# Varying a helical minibinder against an NlpC/P60 protein

The target was an NlpC/P60 domain-containing protein from Paenibacillus.

Target sequence: MNNIMATRMGKTLLSIGICATLALSGSIVSDAAVMKVEAASSTSVANKVIQTGKKYMGTPYVFGAKSGRTSAFDCSSFTQYIFKKHGIKLPRSSREQSRVGTKVSKSQLKAGDLIFSDTNRDGIINHVSVYMGNNKVIHTYKRGVGVTISKFKGSAWDKTFKTARRVIK

Starting minibinder: QSEAYRRAVIMMQGYDERRERMEQGEQGRRPYTRAERESDRMVEQMRSQMQQMHDEHMDRLLQ

Predicted starting complex, target first:
Amino acid sequence: MNNIMATRMGKTLLSIGICATLALSGSIVSDAAVMKVEAASSTSVANKVIQTGKKYMGTPYVFGAKSGRTSAFDCSSFTQYIFKKHGIKLPRSSREQSRVGTKVSKSQLKAGDLIFSDTNRDGIINHVSVYMGNNKVIHTYKRGVGVTISKFKGSAWDKTFKTARRVIK
Amino acid sequence: QSEAYRRAVIMMQGYDERRERMEQGEQGRRPYTRAERESDRMVEQMRSQMQQMHDEHMDRLLQ
Repeated sequence: MNNIMATRMGKTLLSIGICATLALSGSIVSDAAVMKVEAASSTSVANKVIQTGKKYMGTPYVFGAKSGRTSAFDCSSFTQYIFKKHGIKLPRSSREQSRVGTKVSKSQLKAGDLIFSDTNRDGIINHVSVYMGNNKVIHTYKRGVGVTISKFKGSAWDKTFKTARRVIK
Repeated sequence: QSEAYRRAVIMMQGYDERRERMEQGEQGRRPYTRAERESDRMVEQMRSQMQQMHDEHMDRLLQ
């Protein structure tokens, strides 16, 4: 067998992830592929959520935008939509979203975590963003800007930070 | 900002949720009543005002 066949088998297993023909006992590639998928599943879901959000870059901000609409978002309808596309249901408001999942400290943020801010400094959460890793968030906060990527550390969102939540298992 | 602002946000979200539930519970479309059209107009006016207040708040926050 030459190197070309080994390469094609590797690509096939990565792109399909299913090997019904590999259900035969003794397939090492089938077992390894299953274990790798499970070990990376939370990171893979986070990346998929973020990629879904990026498809909507520039989508207009509308205060109180309706759930499930993709022609316009507010901060929490955006997070609700992109997570729902990947099997994670979030409540409508940023305040209620801040009570879902597992609390995460600012130092433990990873891609896919929800970041909640109190931009009025009145003790009530009124903004949500999605951490992308690398000191960036994807969110929407204002008419004329739409869905956008912002820096986190030193930003208004960092300065008014209240809590973060991990909703991806 | 103010308590009135926060209450208006909650009210509009509740209206939208109730409206959505009614539409999901009715198979097929029906004409809206005059009262429903008037309520929708009032909510849209409130939404426009809240949008402007929000934009002004974000401008202050980010300046």

Every structure and outcome here came from computational prediction, and none was measured.

## Helix 2 and the target's aromatic loop

We began with Q to W at position 51 and D to E at position 55, and the predicted effect was strongly negative. In the parent, the starting design, Q51 lay against the target's Y61, F63 and R143 and hydrogen-bonded to the F63 backbone, while D55 formed a salt bridge with target R143. The variant could not be placed reliably. Tryptophan may have been too bulky for that slot, but the mutations were not tested separately.

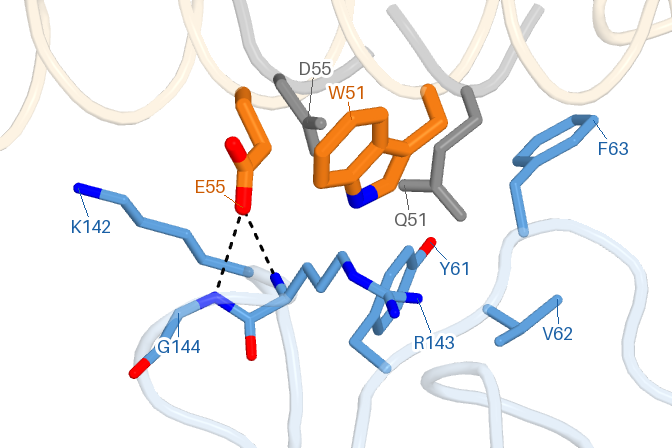
Q to W at 51 and D to E at 55 near target Y61, F63 and R143, with old side chains gray, new ones orange and target residues blue. These views use one predicted model apiece and draw its polar contacts as dashes; the description keeps to bonds found in a majority of the models.

The next variant, M to E at position 50 with H to Y at position 54, scored far below the parent. M50 had rested on target F63, and H54 had nestled against Y61 and F63, hydrogen-bonding to Y61 and the Y141 backbone. No trustworthy pose emerged. A charge beside an aromatic ring or a larger ring in place of histidine could each have been responsible.

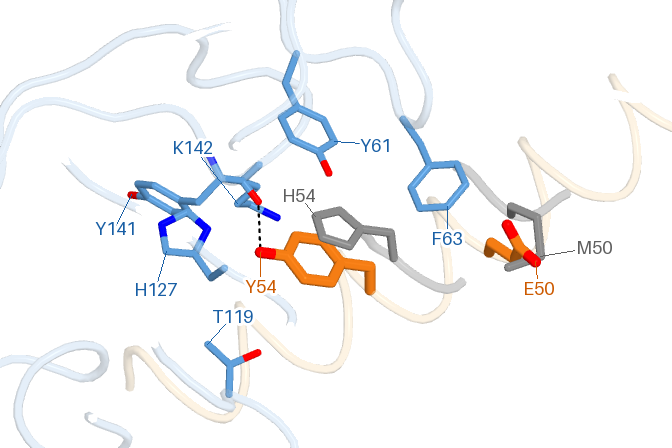
M to E at 50 and H to Y at 54, with target Y61, F63 and Y141.

## The edge of helix 1

E to R at position 23 scored level with the parent. The glutamate had no lasting contact with the target, and the arginine came near the target's K66, also positive, at no evident cost. The parent was kept, as it was after every tie.

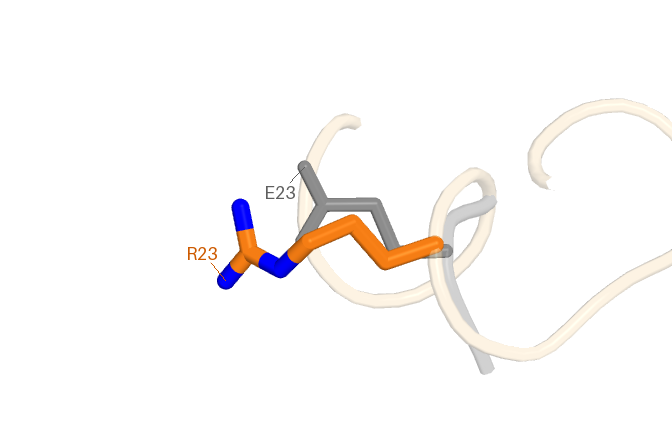
E to R at 23, with the old binder laid onto the new pose and no target residue near enough to draw.

With E to A at position 17, the predicted effect was neutral. E17 had only grazed target R92, and alanine made no regular contact, so there was apparently little to lose in this pose. Elsewhere, the binder's H57 settled against target T119.

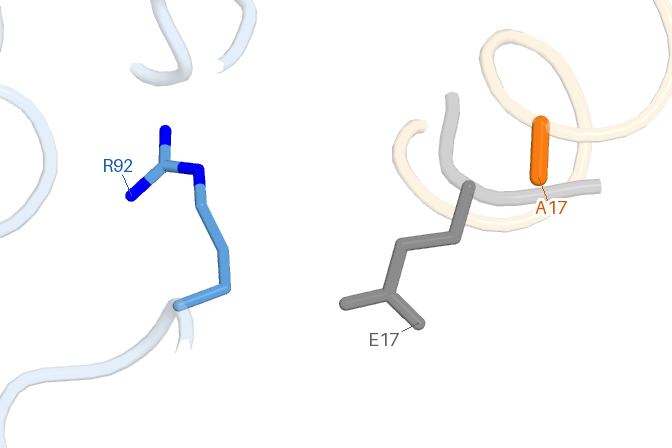
E to A at 17 beside target R92.

## Around the target's F63 and R143

H to V at position 54 scored below the parent. Valine gave up the histidine's hydrogen bonds and its packing on target Y61 and F63, merely brushing Y141. The binder shifted, its D16 finding target K66 and R69 while its Q51 left Y61 and its L61 left W157. Histidine's combination of a flat ring and polar nitrogens probably helped hold helix 2 in place.

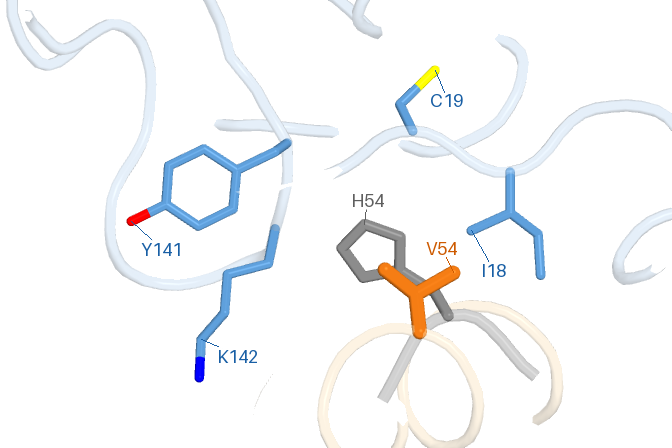
H to V at 54, with the old binder laid onto the new pose and target I18, C19, Y141 and K142 drawn.

The predicted effect was negative for R to M at position 47 together with M to F at position 50. R47 had hydrogen-bonded to the backbone of target G64, which a methionine side chain cannot do in the same way, and M50 had leaned on F63. The variant's pose was too uncertain to show whether the missing donor or the rigid new ring mattered more.

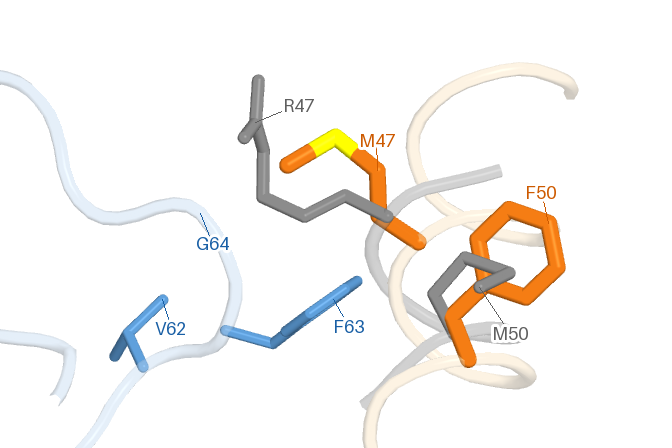
R to M at 47 and M to F at 50, with target V62, F63 and G64.

V to I at position 9, on helix 1, scored about even with the parent. Both side chains sat against target F63, and the extra carbon reached no new partner.

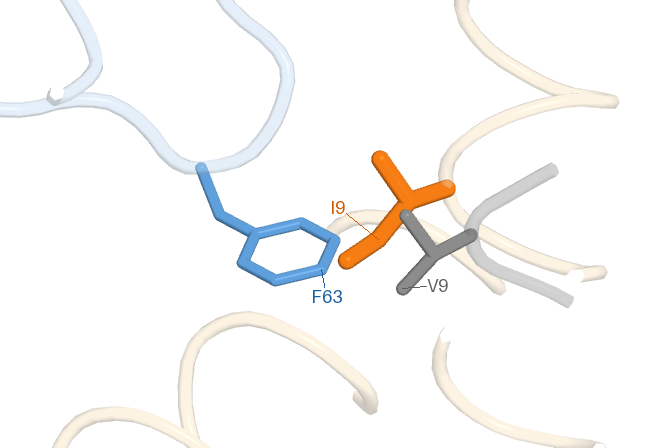
V to I at 9 next to target F63.

D to N at position 55 left the prediction essentially unchanged. Asparagine lost the salt bridge to target R143 but kept the hydrogen bond to its backbone and lay against K142 and R143. The pose moved, and the binder's S2 gained a hydrogen bond to target D122. The charge at 55 therefore seemed dispensable.

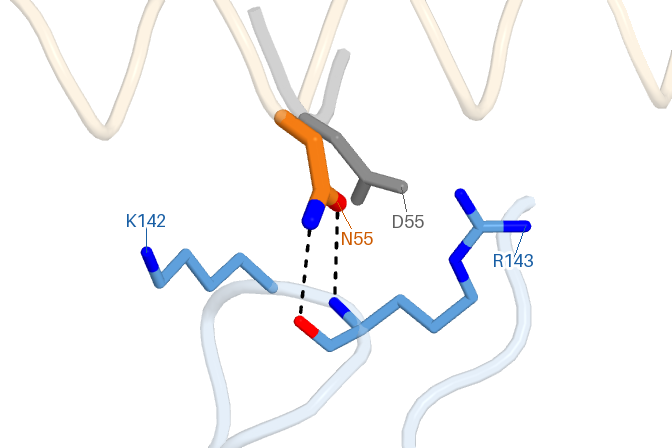
D to N at 55, with target K142 and R143.

Pairing Q to E at position 13 with D to T at position 55 also had a neutral predicted effect. Position 13 stayed at the margin, skimming target S93 and R95 instead of R92 and S93. Threonine hardly reached target R143, and the packing along helix 2 loosened somewhat. This again suggested that the salt bridge was optional, although the mutations could have offset each other.

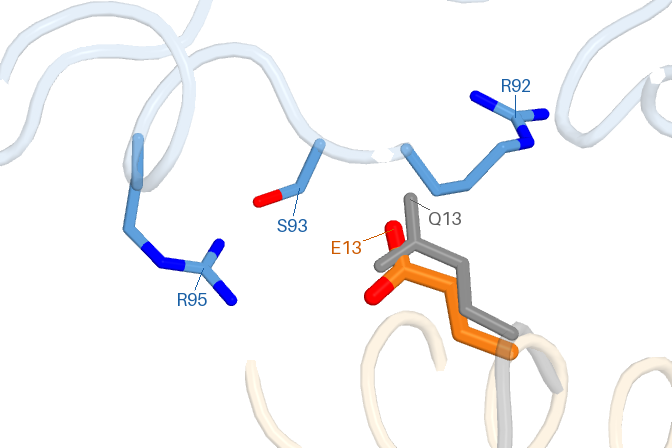
Q to E at 13, with target R92, S93 and R95.

## Along both helices

V to M at position 9, combined with M to Q at position 22, scored above the parent. The longer, flexible M9 kept hold of target F63 and extended to G64, while the binder's R6 came away from target I124. Position 22 stayed clear of the target with either residue. Methionine's reach was thus the likelier cause, though it was never tested alone. Both mutations were carried forward in the new parent.

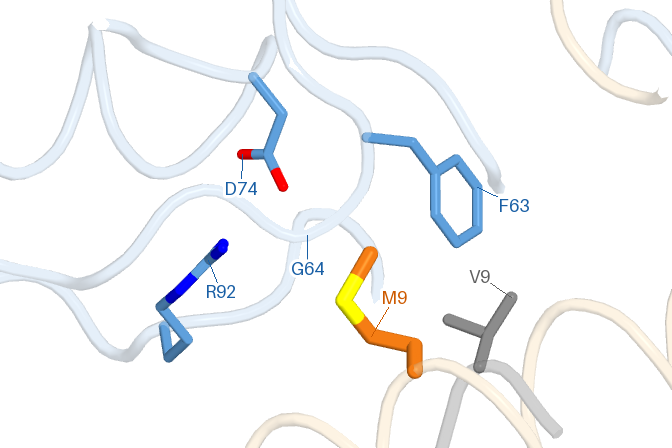
V to M at 9, with target F63, G64, D74 and R92.

For L to T at position 61, near the end of helix 2, the predicted effect was negative. Leucine had covered target T119, A156 and W157, whereas the shorter, polar threonine reached only T119. Uncovering that hydrophobic patch was the probable cost, and threonine is also less suited to a helix.

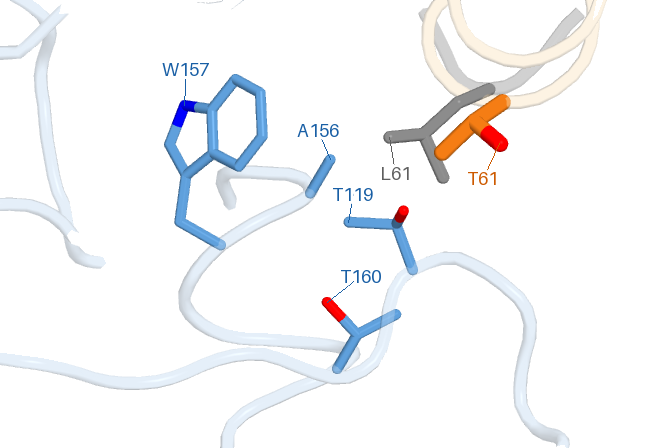
L to T at 61, with target T119, A156, W157 and T160.

I to L at position 10 scored no differently from the parent. Neither isomer engaged the target consistently in this pose.

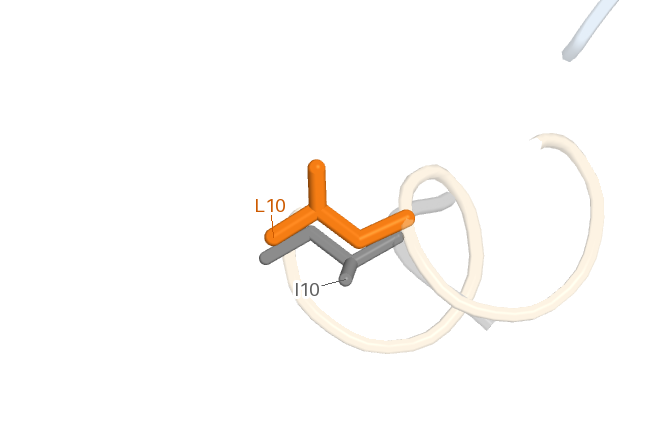
I to L at 10, with no target residue close enough to draw.

On its own, M to K at position 50 scored below the parent. Lysine still lay on target F63, but the binder's M12 slipped off that ring and its Q13 left target R92. A charged tip may have disturbed the nonpolar cluster around F63. That reading fitted the earlier variant with glutamate here, and the one with phenylalanine hinted that shape could matter too, though both carried another mutation.

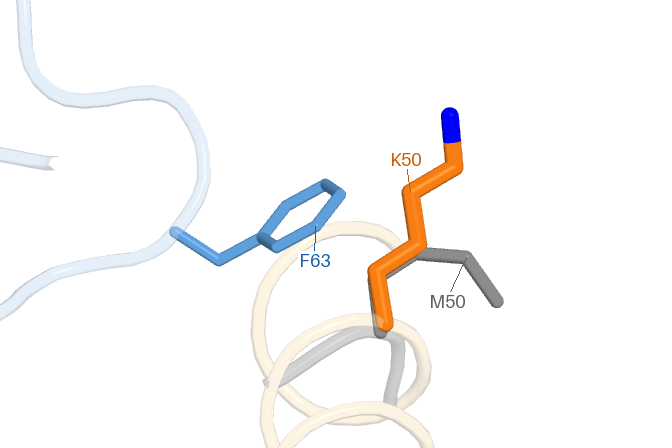
M to K at 50 against target F63.

Reversing a charge, R to E at position 34, made no appreciable difference to the prediction. This helix 2 position stayed away from the target before and after.

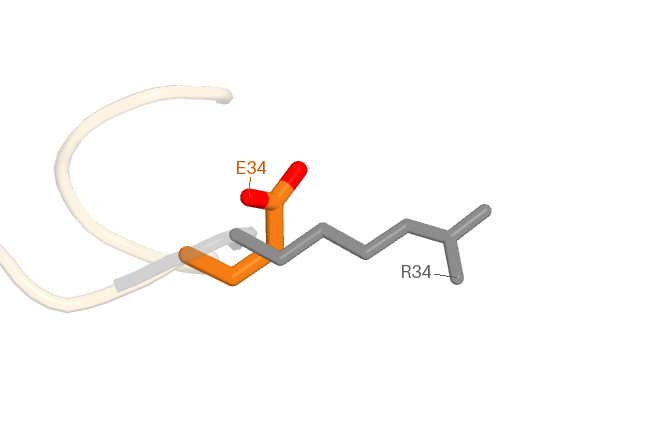
R to E at 34, with no target residue in drawing range.

## Helix 1 and the target's G64 and R92

D to L at position 16 had a strongly positive predicted effect. Aspartate had rested on target K66, while leucine settled onto G64 and R92. Glycine leaves its backbone exposed and arginine has a long hydrocarbon stem, so together they plausibly offered a seat for a nonpolar side chain.

The binder also shifted. Its Y5 met target N120 and hydrogen-bonded to N126, and its R6 moved from near the like-charged R95 to lie against D122, although its H57 lost a hydrogen bond to N120. The gain may have owed much to this repositioning, and the variant became the parent.

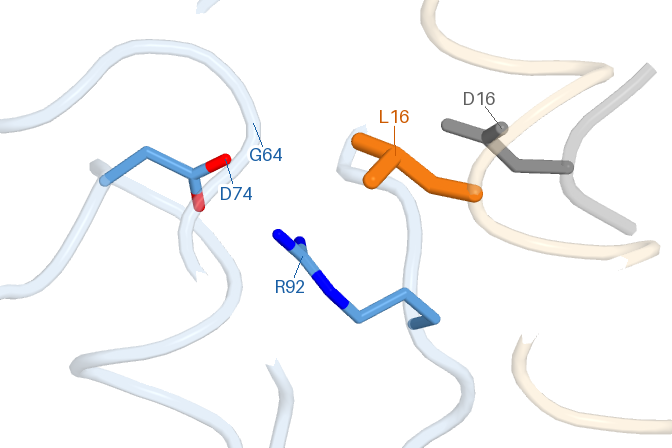
D to L at 16, with the old binder laid onto the new pose and target G64, D74 and R92 drawn.

L to Y at position 16 with E to Q at position 20 scored far below this parent. Tyrosine stayed on target G64 and R92 and added a hydrogen bond to the G64 backbone. E20 had hydrogen-bonded to target S67 and Q80 while lying against R92; glutamine traded S67 for the R92 backbone. Nearby, the binder's E17 lost its packing on R92 and its bond to the S93 backbone. These modest changes did not fully explain the drop, though extra bulk at 16 or the missing negative charge beside R92 may have contributed.

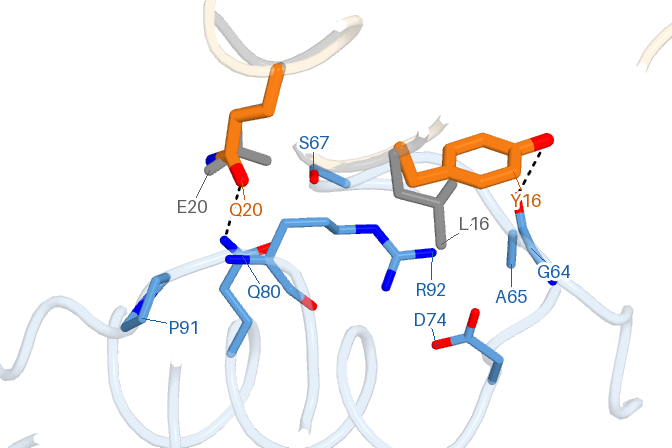
L to Y at 16 and E to Q at 20, with target G64, S67, Q80 and R92.

The predicted effect of E to D at position 20 with E to R at position 23 was sharply negative. Aspartate kept the charge but left target S67, Q80 and R92 for K66. Arginine at 23 lost the glutamate's faint touch on K66, and despite new contacts elsewhere, the binder's Y5 and M9 both parted from target N126. Since the mutation at 23 had been neutral in an earlier parent, the shorter side chain at 20 was the stronger suspect, though it was not isolated.

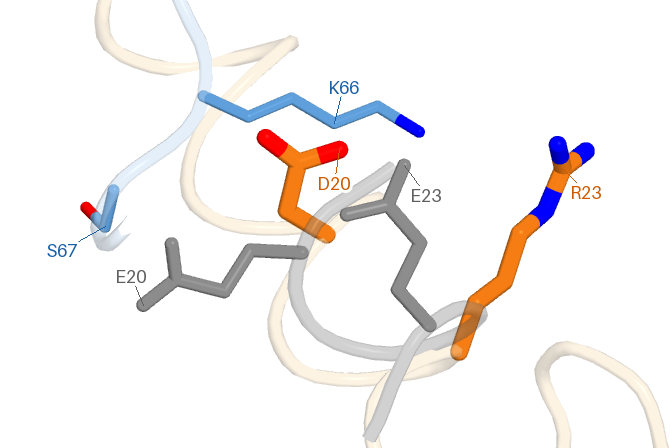
E to D at 20 and E to R at 23, with the old binder laid onto the new pose and target K66 and S67 drawn.

## The interface as a whole

The best design carried V to M at position 9, D to L at position 16 and M to Q at position 22. It scored far above the starting design, with a confidently modelled interface.

Its sequence: QSEAYRRAMIMMQGYLERRERQEQGEQGRRPYTRAERESDRMVEQMRSQMQQMHDEHMDRLLQ

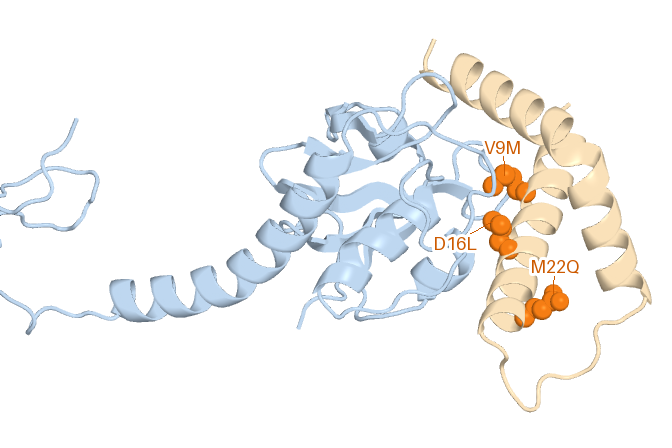
The whole final complex, with the target pale blue, the binder pale orange and side chains that differ from the start as orange spheres.

The predictions favored a binder that surrounded the target's F63 and G64 with flexible nonpolar side chains: methionine at 9, 12 and 50, and above all leucine at 16, against G64 and R92. Beside that cluster, they favored glutamate at 20, long enough to reach target S67 and Q80. Along helix 2, they favored histidine at 54 for target Y61, F63 and Y141, and leucine at 61 for A156 and W157. The binder's R47 and Q51 bonded to the target's backbone and looked worth keeping, although they were only changed in pairs.

The models tolerated the substitutions tried at binder positions 10, 17, 23 and 34 and the loss of charge at 55, but all of these preceded leucine at 16, and I10 and E17 did contact the target in the final pose. They argued against a charge at 50, valine at 54 and threonine at 61, and, less directly, against large aromatic rings at 16, 50, 51 or 54 and a shortened or neutral side chain at 20.